# Reading a minibinder interface on a MIP18 family-like protein

The target is a MIP18 family-like domain-containing protein from Spirochaetaceae. Its site consists mostly of loops, with some helical residues, and mixes nonpolar side chains with charged groups and exposed backbone.

Target sequence: MSSHDDARGKKPPVSREVVYEALSNVYDPELGLPITDLGMVYRVDVFPDRIELDFTLTYPGCPLGEVIEKAIRAEVGKVAHTDNLVVSLVWDPPWTPDFMSEAARFSLGYPI

Starting minibinder, 82 residues: GARELPPEEWEPFRELIEEEIEEAKKKGYVPYRPRLWRVEEGDKIYYWFWMIRYKVNKNGEPIEPPELVGFVITEEELKELQ

The two are predicted to dock like this:
């Protein structure tokens, strides 16, 4: 990356949708579903120089935070035009099954 | 909407929960992180129990991906068991 760059020869930032698609390849290893379907991705903001991302876990104290964060960085890194990824594990609001996609709720036996 | 019930509220479900746990143990699984949810959908109330279970070898190490197991019971069904 040139020290100058960057507006003149730089590709536009990836869209939020492309980032969400990449995140659909990241799975919760205990539930076996994409973190996007589980409603674990709370925020994706794309800036010219960075991507900011908030994610959560399905329960506090889960040891999978590092595993999932590493997978997020790997998958988003494949599509990002920047290597500046700000990935934050957050707890507010607390996760609830209501955040899951309809397909995920069905797969896990959540009523209707 | 879903609200998680803490273990002190699990007594009405104890036999159902123990059945899931004992079934897992009989099949060589270790039960893990049981959770119970009270789910209101319109005028219906359901209870959703789920837990993770790991198939382990004799050293206690997981040998397969974990499984989610559990049950769903309506308020009416729960009253019939009481």
């Amino acid at each position: 990356m040139s020290s100058h760059d960057d507006a003149r020869g730089k590709k536009p930032p990836v869209s939020r949708e492309v980032v969400y698609e990449a995140l659909s390849n990241v799975y919760d290893p205990e539930l076996g579903l994409p973190i996007t379907d589980l409603g674990m991705v709370y925020r994706v903001d794309v800036f010219p120089d960075r991507i900011e991302l908030d994610f959560t876990l399905t329960y506090p104290g889960c040891p999978l935070g590092e595993v999932i964060e590493k997978a997020i960085r790997a998958e988003v890194g494949k599509v990002a035009h920047t290597d500046n990824l700000v990935v934050s594990l957050v707890w507010d609001p607390p996760w609830t099954p209501d955040f899951m996609s309809e397909a995920a709720r069905f797969s896990l036996g959540y009523p209707i | 909407g879903a609200r998680e019930l803490p273990p002190e509220e699990w007594e009405p479900f104890r036999e159902l929960i123990e059945e899931e746990i004992e079934e897992a143990k009989k099949k060589g699984y270790v039960p893990y992180r049981p959770r119970l949810w009270r789910v209101e959908e319109g005028d219906k109330i359901y209870y959703w129990f789920w837990m993770i279970r790991y198939k382990v070898n004799k050293n206690g190490e997981p040998i397969e991906p974990p499984e989610l197991v559990g049950f769903v019971i309506t308020e009416e069904e729960l009253k019939e068991l009481q």

Every structure and outcome here is a computed prediction, untested by experiment. Each variant mutates the parent sequence, meaning the best binder so far, and its mutations are carried forward only where stated. Residues belong to the binder unless labelled as the target's.

## The middle of the binder's sheet

W48 lies against target P97, M100 and L108 through P111, and hydrogen-bonds to the backbone of target L108. Loop residue K58 has no steady contact. What happens with W48->F and K58->E?

Result: The pair is predicted to be very harmful, leaving no reliable pose. Phenylalanine lacks tryptophan's hydrogen-bond donor, a plausible cause, though K58->E may contribute.

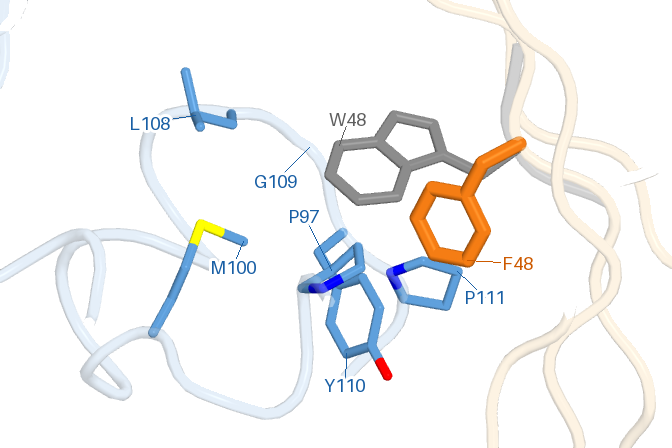
W48->F overlaid on the parent's pose near target P97, M100 and L108, with the old side chain gray, the new one orange and target residues blue. These views use one predicted model apiece and draw its polar contacts as dashes; the text goes by what most predictions agree on, which may be fewer bonds.

G70, on strand 5, makes no steady contact with the target. What does G70->T do?

Result: The modelled interaction gets stronger, and this becomes the parent sequence. T70 hydrogen-bonds to the backbone of target L108, while E41 and W50 gain packing. Threonine probably helps by supplying a hydroxyl and by suiting a strand better than glycine.

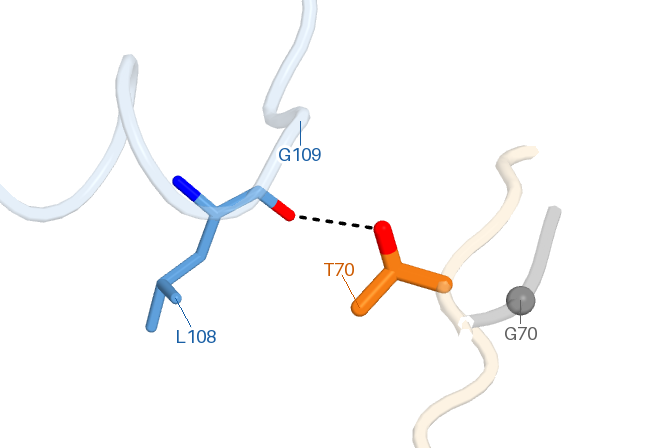
G70->T beside target L108 and G109.

W50, on strand 4, now touches target L31, W95, M100 and L108. How does W50->E fare?

Result: The calculation strongly disfavors it and finds no dependable pose. Burying a charge among these nonpolar residues is probably costly.

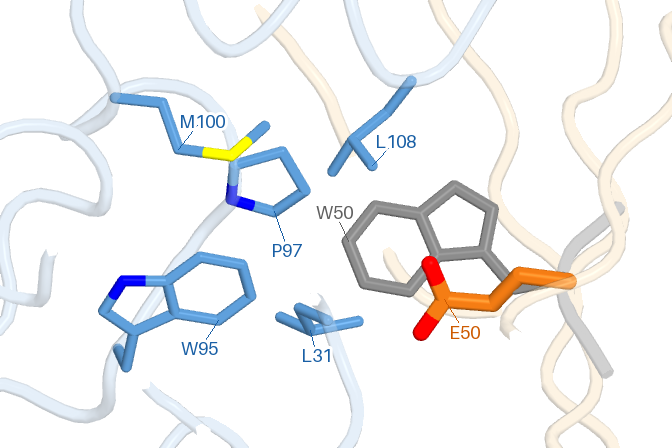
W50->E overlaid on the parent's pose, among target L31, W95, M100 and L108.

W48 retains its hydrogen bond to target L108, and I52 rests against target E30. What follows from W48->Y and I52->R?

Result: The variant is far inferior by the score and cannot be placed with confidence. Tyrosine may not reproduce tryptophan's shape or bonding geometry, but neither mutation is tested alone.

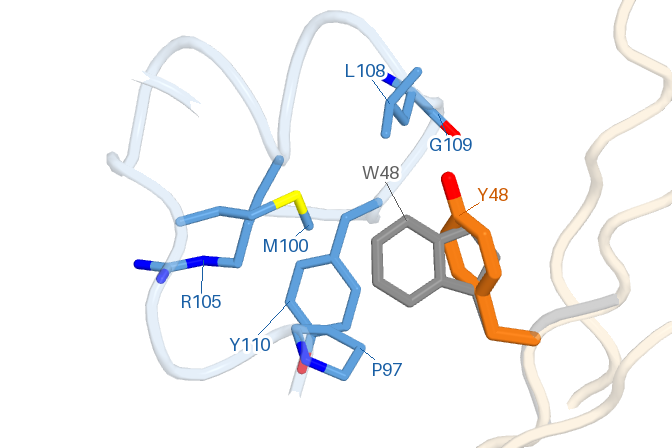
W48->Y overlaid on the parent's pose, near target P97, L108 and Y110.

## Around target E30, Y59 and Y110

Y32 hydrogen-bonds to target Y59, while E41 both hydrogen-bonds to and leans on target Y110. What is the effect of Y32->N with E41->M?

Result: The modelled interaction gets much weaker, with no convincing pose. Asparagine may be too short to reach, and methionine cannot replace glutamate's hydrogen bonding.

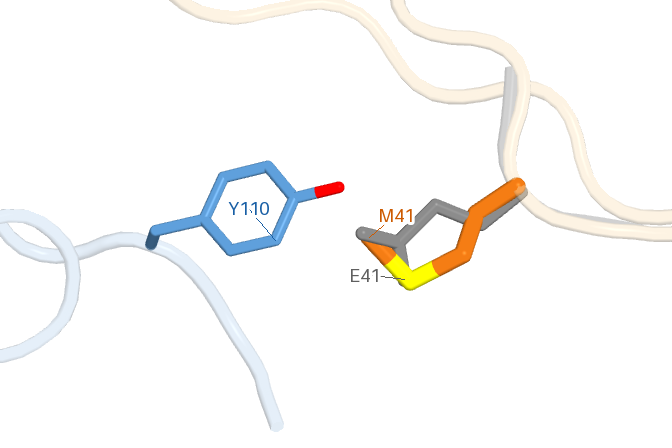
E41->M overlaid on the parent's pose, beside target Y110.

Loop residue R33 forms a salt bridge with target E30 and meets target Y59 through packing and a hydrogen bond. What does R33->K change?

Result: It is predicted to be very harmful despite preserving the charge, and the pose becomes uncertain. Arginine's flat, branched tip may serve both partners in a way lysine cannot.

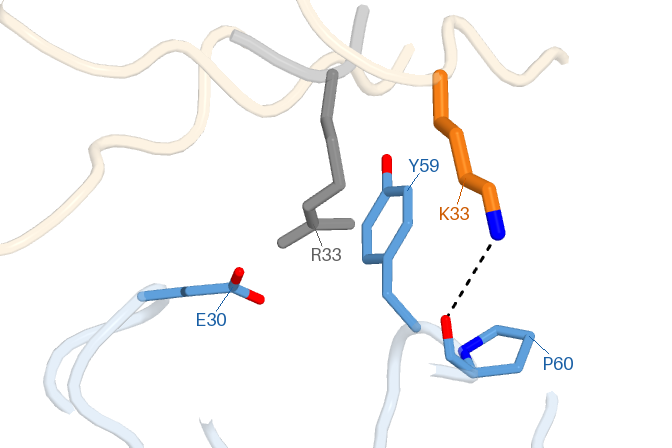
R33->K near target E30, Y59 and P60.

A2 touches target P97, and its backbone hydrogen-bonds to target D98. What if A2->Y accompanies R33->L, at the link to target E30 and Y59?

Result: The calculation disfavors the pair. Y2 spreads over target P97, D98 and Y110, and L33 still touches target Y59, but both positions lose their polar bonds, which probably outweighs the added packing.

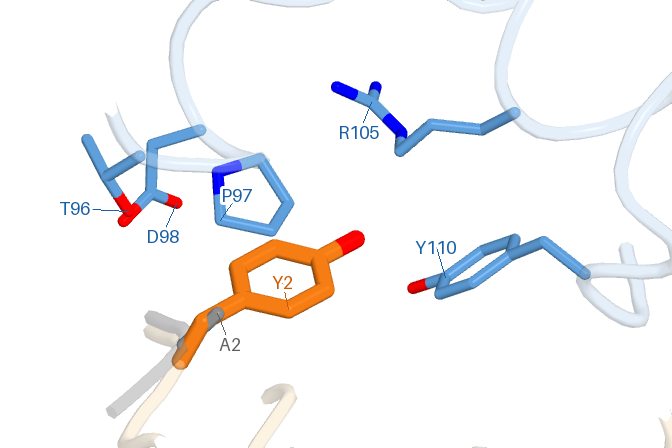
A2->Y near target P97, D98 and Y110.

V39, on strand 3, sits against target Y110. How does V39->F fare with R33->V, again at the contact with target E30 and Y59?

Result: The modelled interaction gets weaker. F39 adds contact with target P111, but V33 loses the salt bridge and only grazes target Y59, a likely cost. The contacts do not explain why lysine at 33 fares worse than either nonpolar variant.

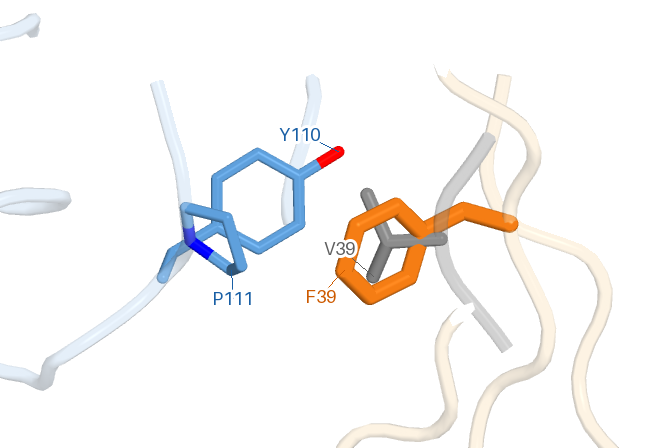
V39->F beside target Y110 and P111.

## Aromatic contacts across the site

W37, on strand 3, nestles against target W95 and P97. What does W37->V do?

Result: This mutation is far inferior by the score, and no trustworthy pose emerges. Valine is also nonpolar, but probably too small to reach across both target rings.

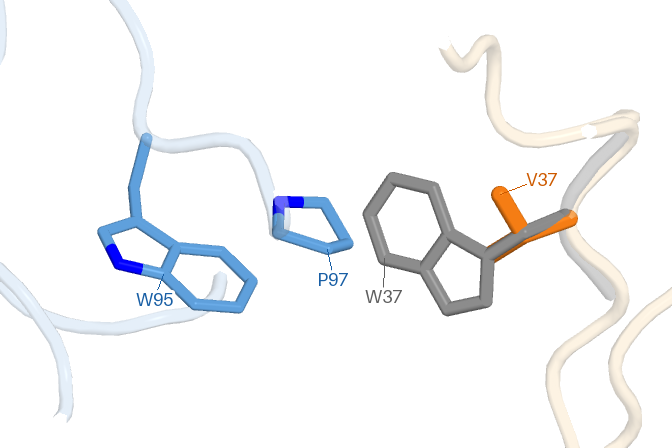
W37->V overlaid on the parent's pose, beside target W95 and P97.

Y32 hydrogen-bonds to target Y59, and Y54 to target E30. What comes of Y32->M and Y54->H?

Result: Together they are predicted to be harmful. Neither new residue keeps a steady contact and the binder sits differently, suggesting that one or both tyrosines help orient it.

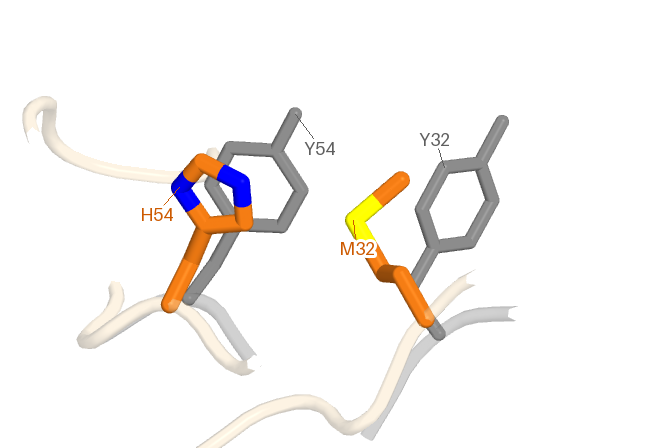
Y32->M and Y54->H, with the parent overlaid on the new pose and no target residue near enough to draw.

E41 and Y54 hydrogen-bond to target Y110 and E30, respectively. How do E41->W and Y54->K compare with the parent sequence?

Result: They are heavily disfavored by the calculation, which settles on no clear pose. Bulk at 41 or the loss of either hydrogen bond could be responsible.

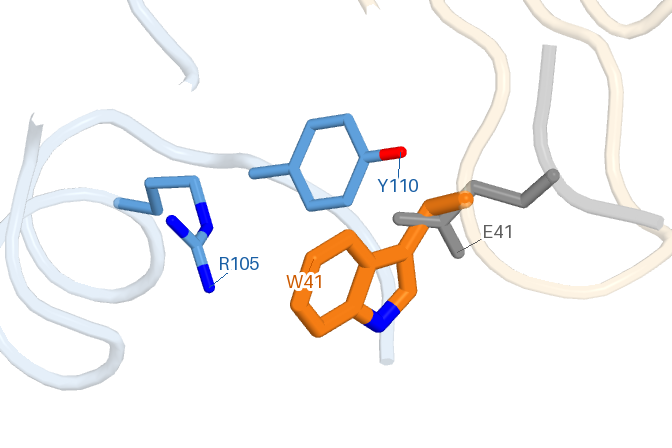
E41->W overlaid on the parent's pose, near target R105 and Y110.

## The target's C-terminal tail

V39 and E41 both contact target Y110 from strand 3. What happens with V39->I and E41->K?

Result: The pair is predicted to be helpful and joins the parent sequence. I39 covers target Y110 and P111, while K41 hydrogen-bonds to the backbone of target P111 and touches target I112. Better coverage of the tail may outweigh having K41 near the like charge of target R105, though neither mutation can be credited alone.

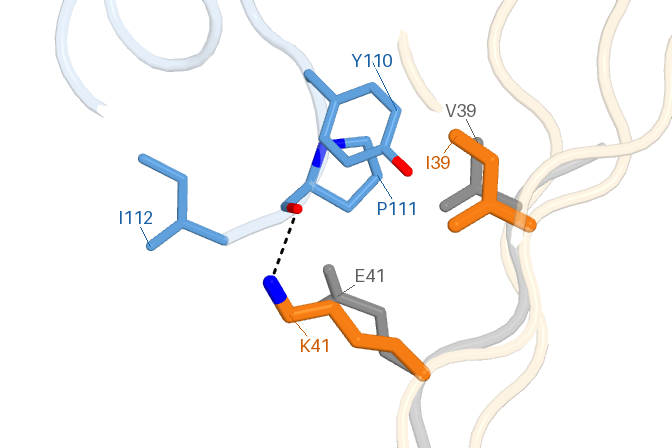
V39->I and E41->K along target Y110, P111 and I112.

G1 only brushes target D98, and Y46 rests on target P111. What do G1->A and Y46->I bring?

Result: The variant is inferior by the score. Both positions keep their contacts, and R33 regains a salt bridge to target E30 that the current parent lacks, so the contacts do not explain the decline.

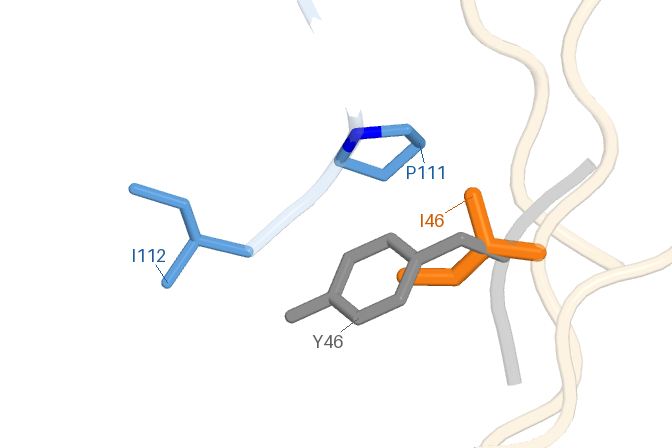
Y46->I beside target P111 and I112.

## Around target L31, P97 and L108

A2 meets target P97 and D98, while W48 now hydrogen-bonds to the backbones of target L108 and G109. How does A2->L with W48->Y turn out?

Result: The modelled interaction gets much weaker, and the binder has no reliable placement. Both variants with Y48 behave this way, which points toward that mutation without isolating it.

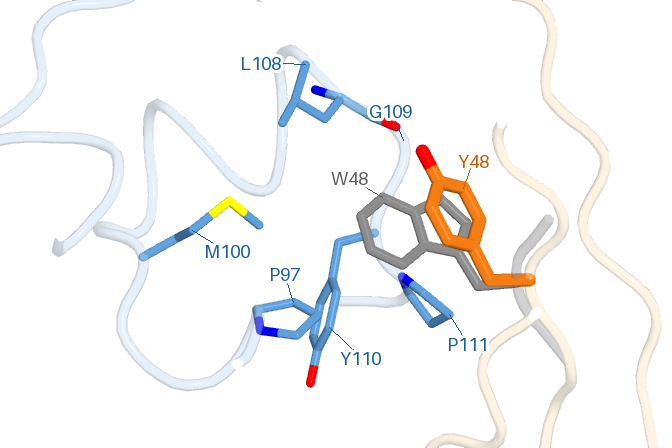
W48->Y overlaid on the parent's pose, near target P97, L108 and G109.

W50 now touches target L31 and W95, and L68, on strand 5, touches target L31 and L108. What is the effect of W50->L and L68->P?

Result: The variant is far superior by the score and becomes the parent sequence. L50 keeps target L31, and P68 keeps target L31 and L108. R33 regains its salt bridge and T70 adds packing against target L108, although K41 loses its hydrogen bond. Smaller nonpolar residues may let the sheet settle better, even though proline often disrupts strands. The contacts explain neither the size of the gain nor each mutation's share.

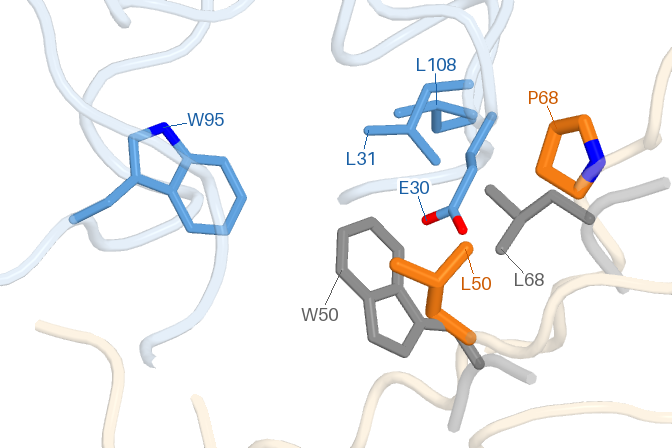
W50->L and L68->P near target E30, L31, W95 and L108.

W48 contacts target P97, M100, L108 and Y110, and V72 lies against target P111. What follows from W48->I and V72->N?

Result: The calculation strongly disfavors them. N72 hydrogen-bonds to the backbone of target G109, but I48 keeps only target P97 and Y110, and A2 loses its hold on target P97 and D98. Removing tryptophan's broad ring and hydrogen bond is a likely cause.

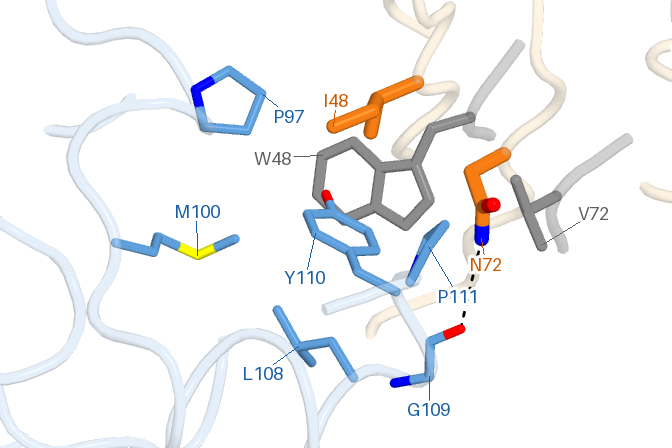
W48->I and V72->N near target P97, G109, Y110 and P111.

K41 lies along target P111 and I112, and W48 still bonds to the backbone of target L108. What do K41->F and W48->S do?

Result: They are predicted to be very harmful, with no credible pose. Serine probably leaves much of tryptophan's space empty, though F41 may add to the loss.

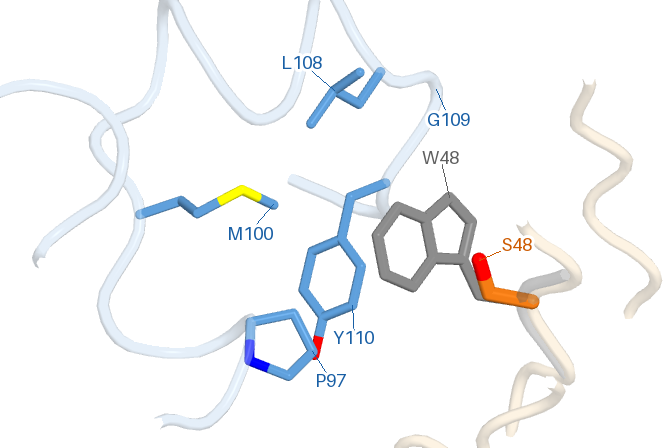
W48->S overlaid on the parent's pose, near target P97, M100, L108 and Y110.

## The whole interface

The best design carries V39->I, E41->K, W50->L, L68->P and G70->T. It is far superior to the start by the score, and its interface is predicted with confidence.

Final sequence: GARELPPEEWEPFRELIEEEIEEAKKKGYVPYRPRLWRIEKGDKIYYWFLMIRYKVNKNGEPIEPPEPVTFVITEEELKELQ

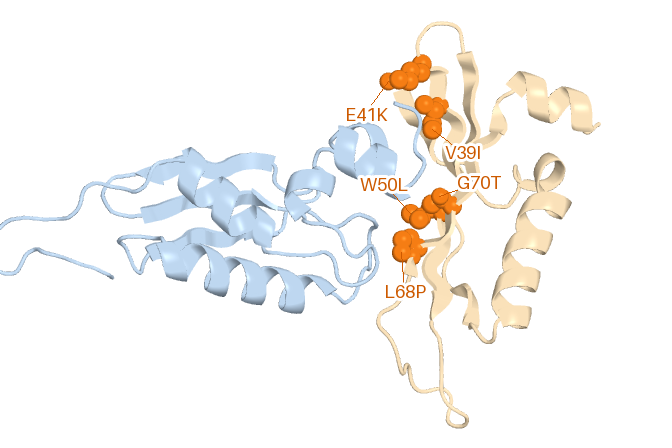
The final complex, with the target pale blue, the binder pale orange and side chains that differ from the start as orange spheres.

The predictions favor a sheet that presents tryptophans to the target's nonpolar surface: W37 against target W95 and P97, and W48 among target P97, M100, L108 and Y110. Every variant replacing either fares far worse, although W48 never changes alone. They also favor hydrogen bonds to the backbone of target L108, supplied by W48 and T70.

Near target L31, the preferred combination is compact and nonpolar, L50 with P68. Along the target's tail it is I39 with K41, with Y46 and V72 retained. Around target E30 and Y59, the predictions favor arginine at 33 and, less certainly, tyrosines at 32 and 54. They argue against a negative charge at 50, smaller side chains at 37 or 48, and giving up the polar bonds of R33 for extra packing elsewhere.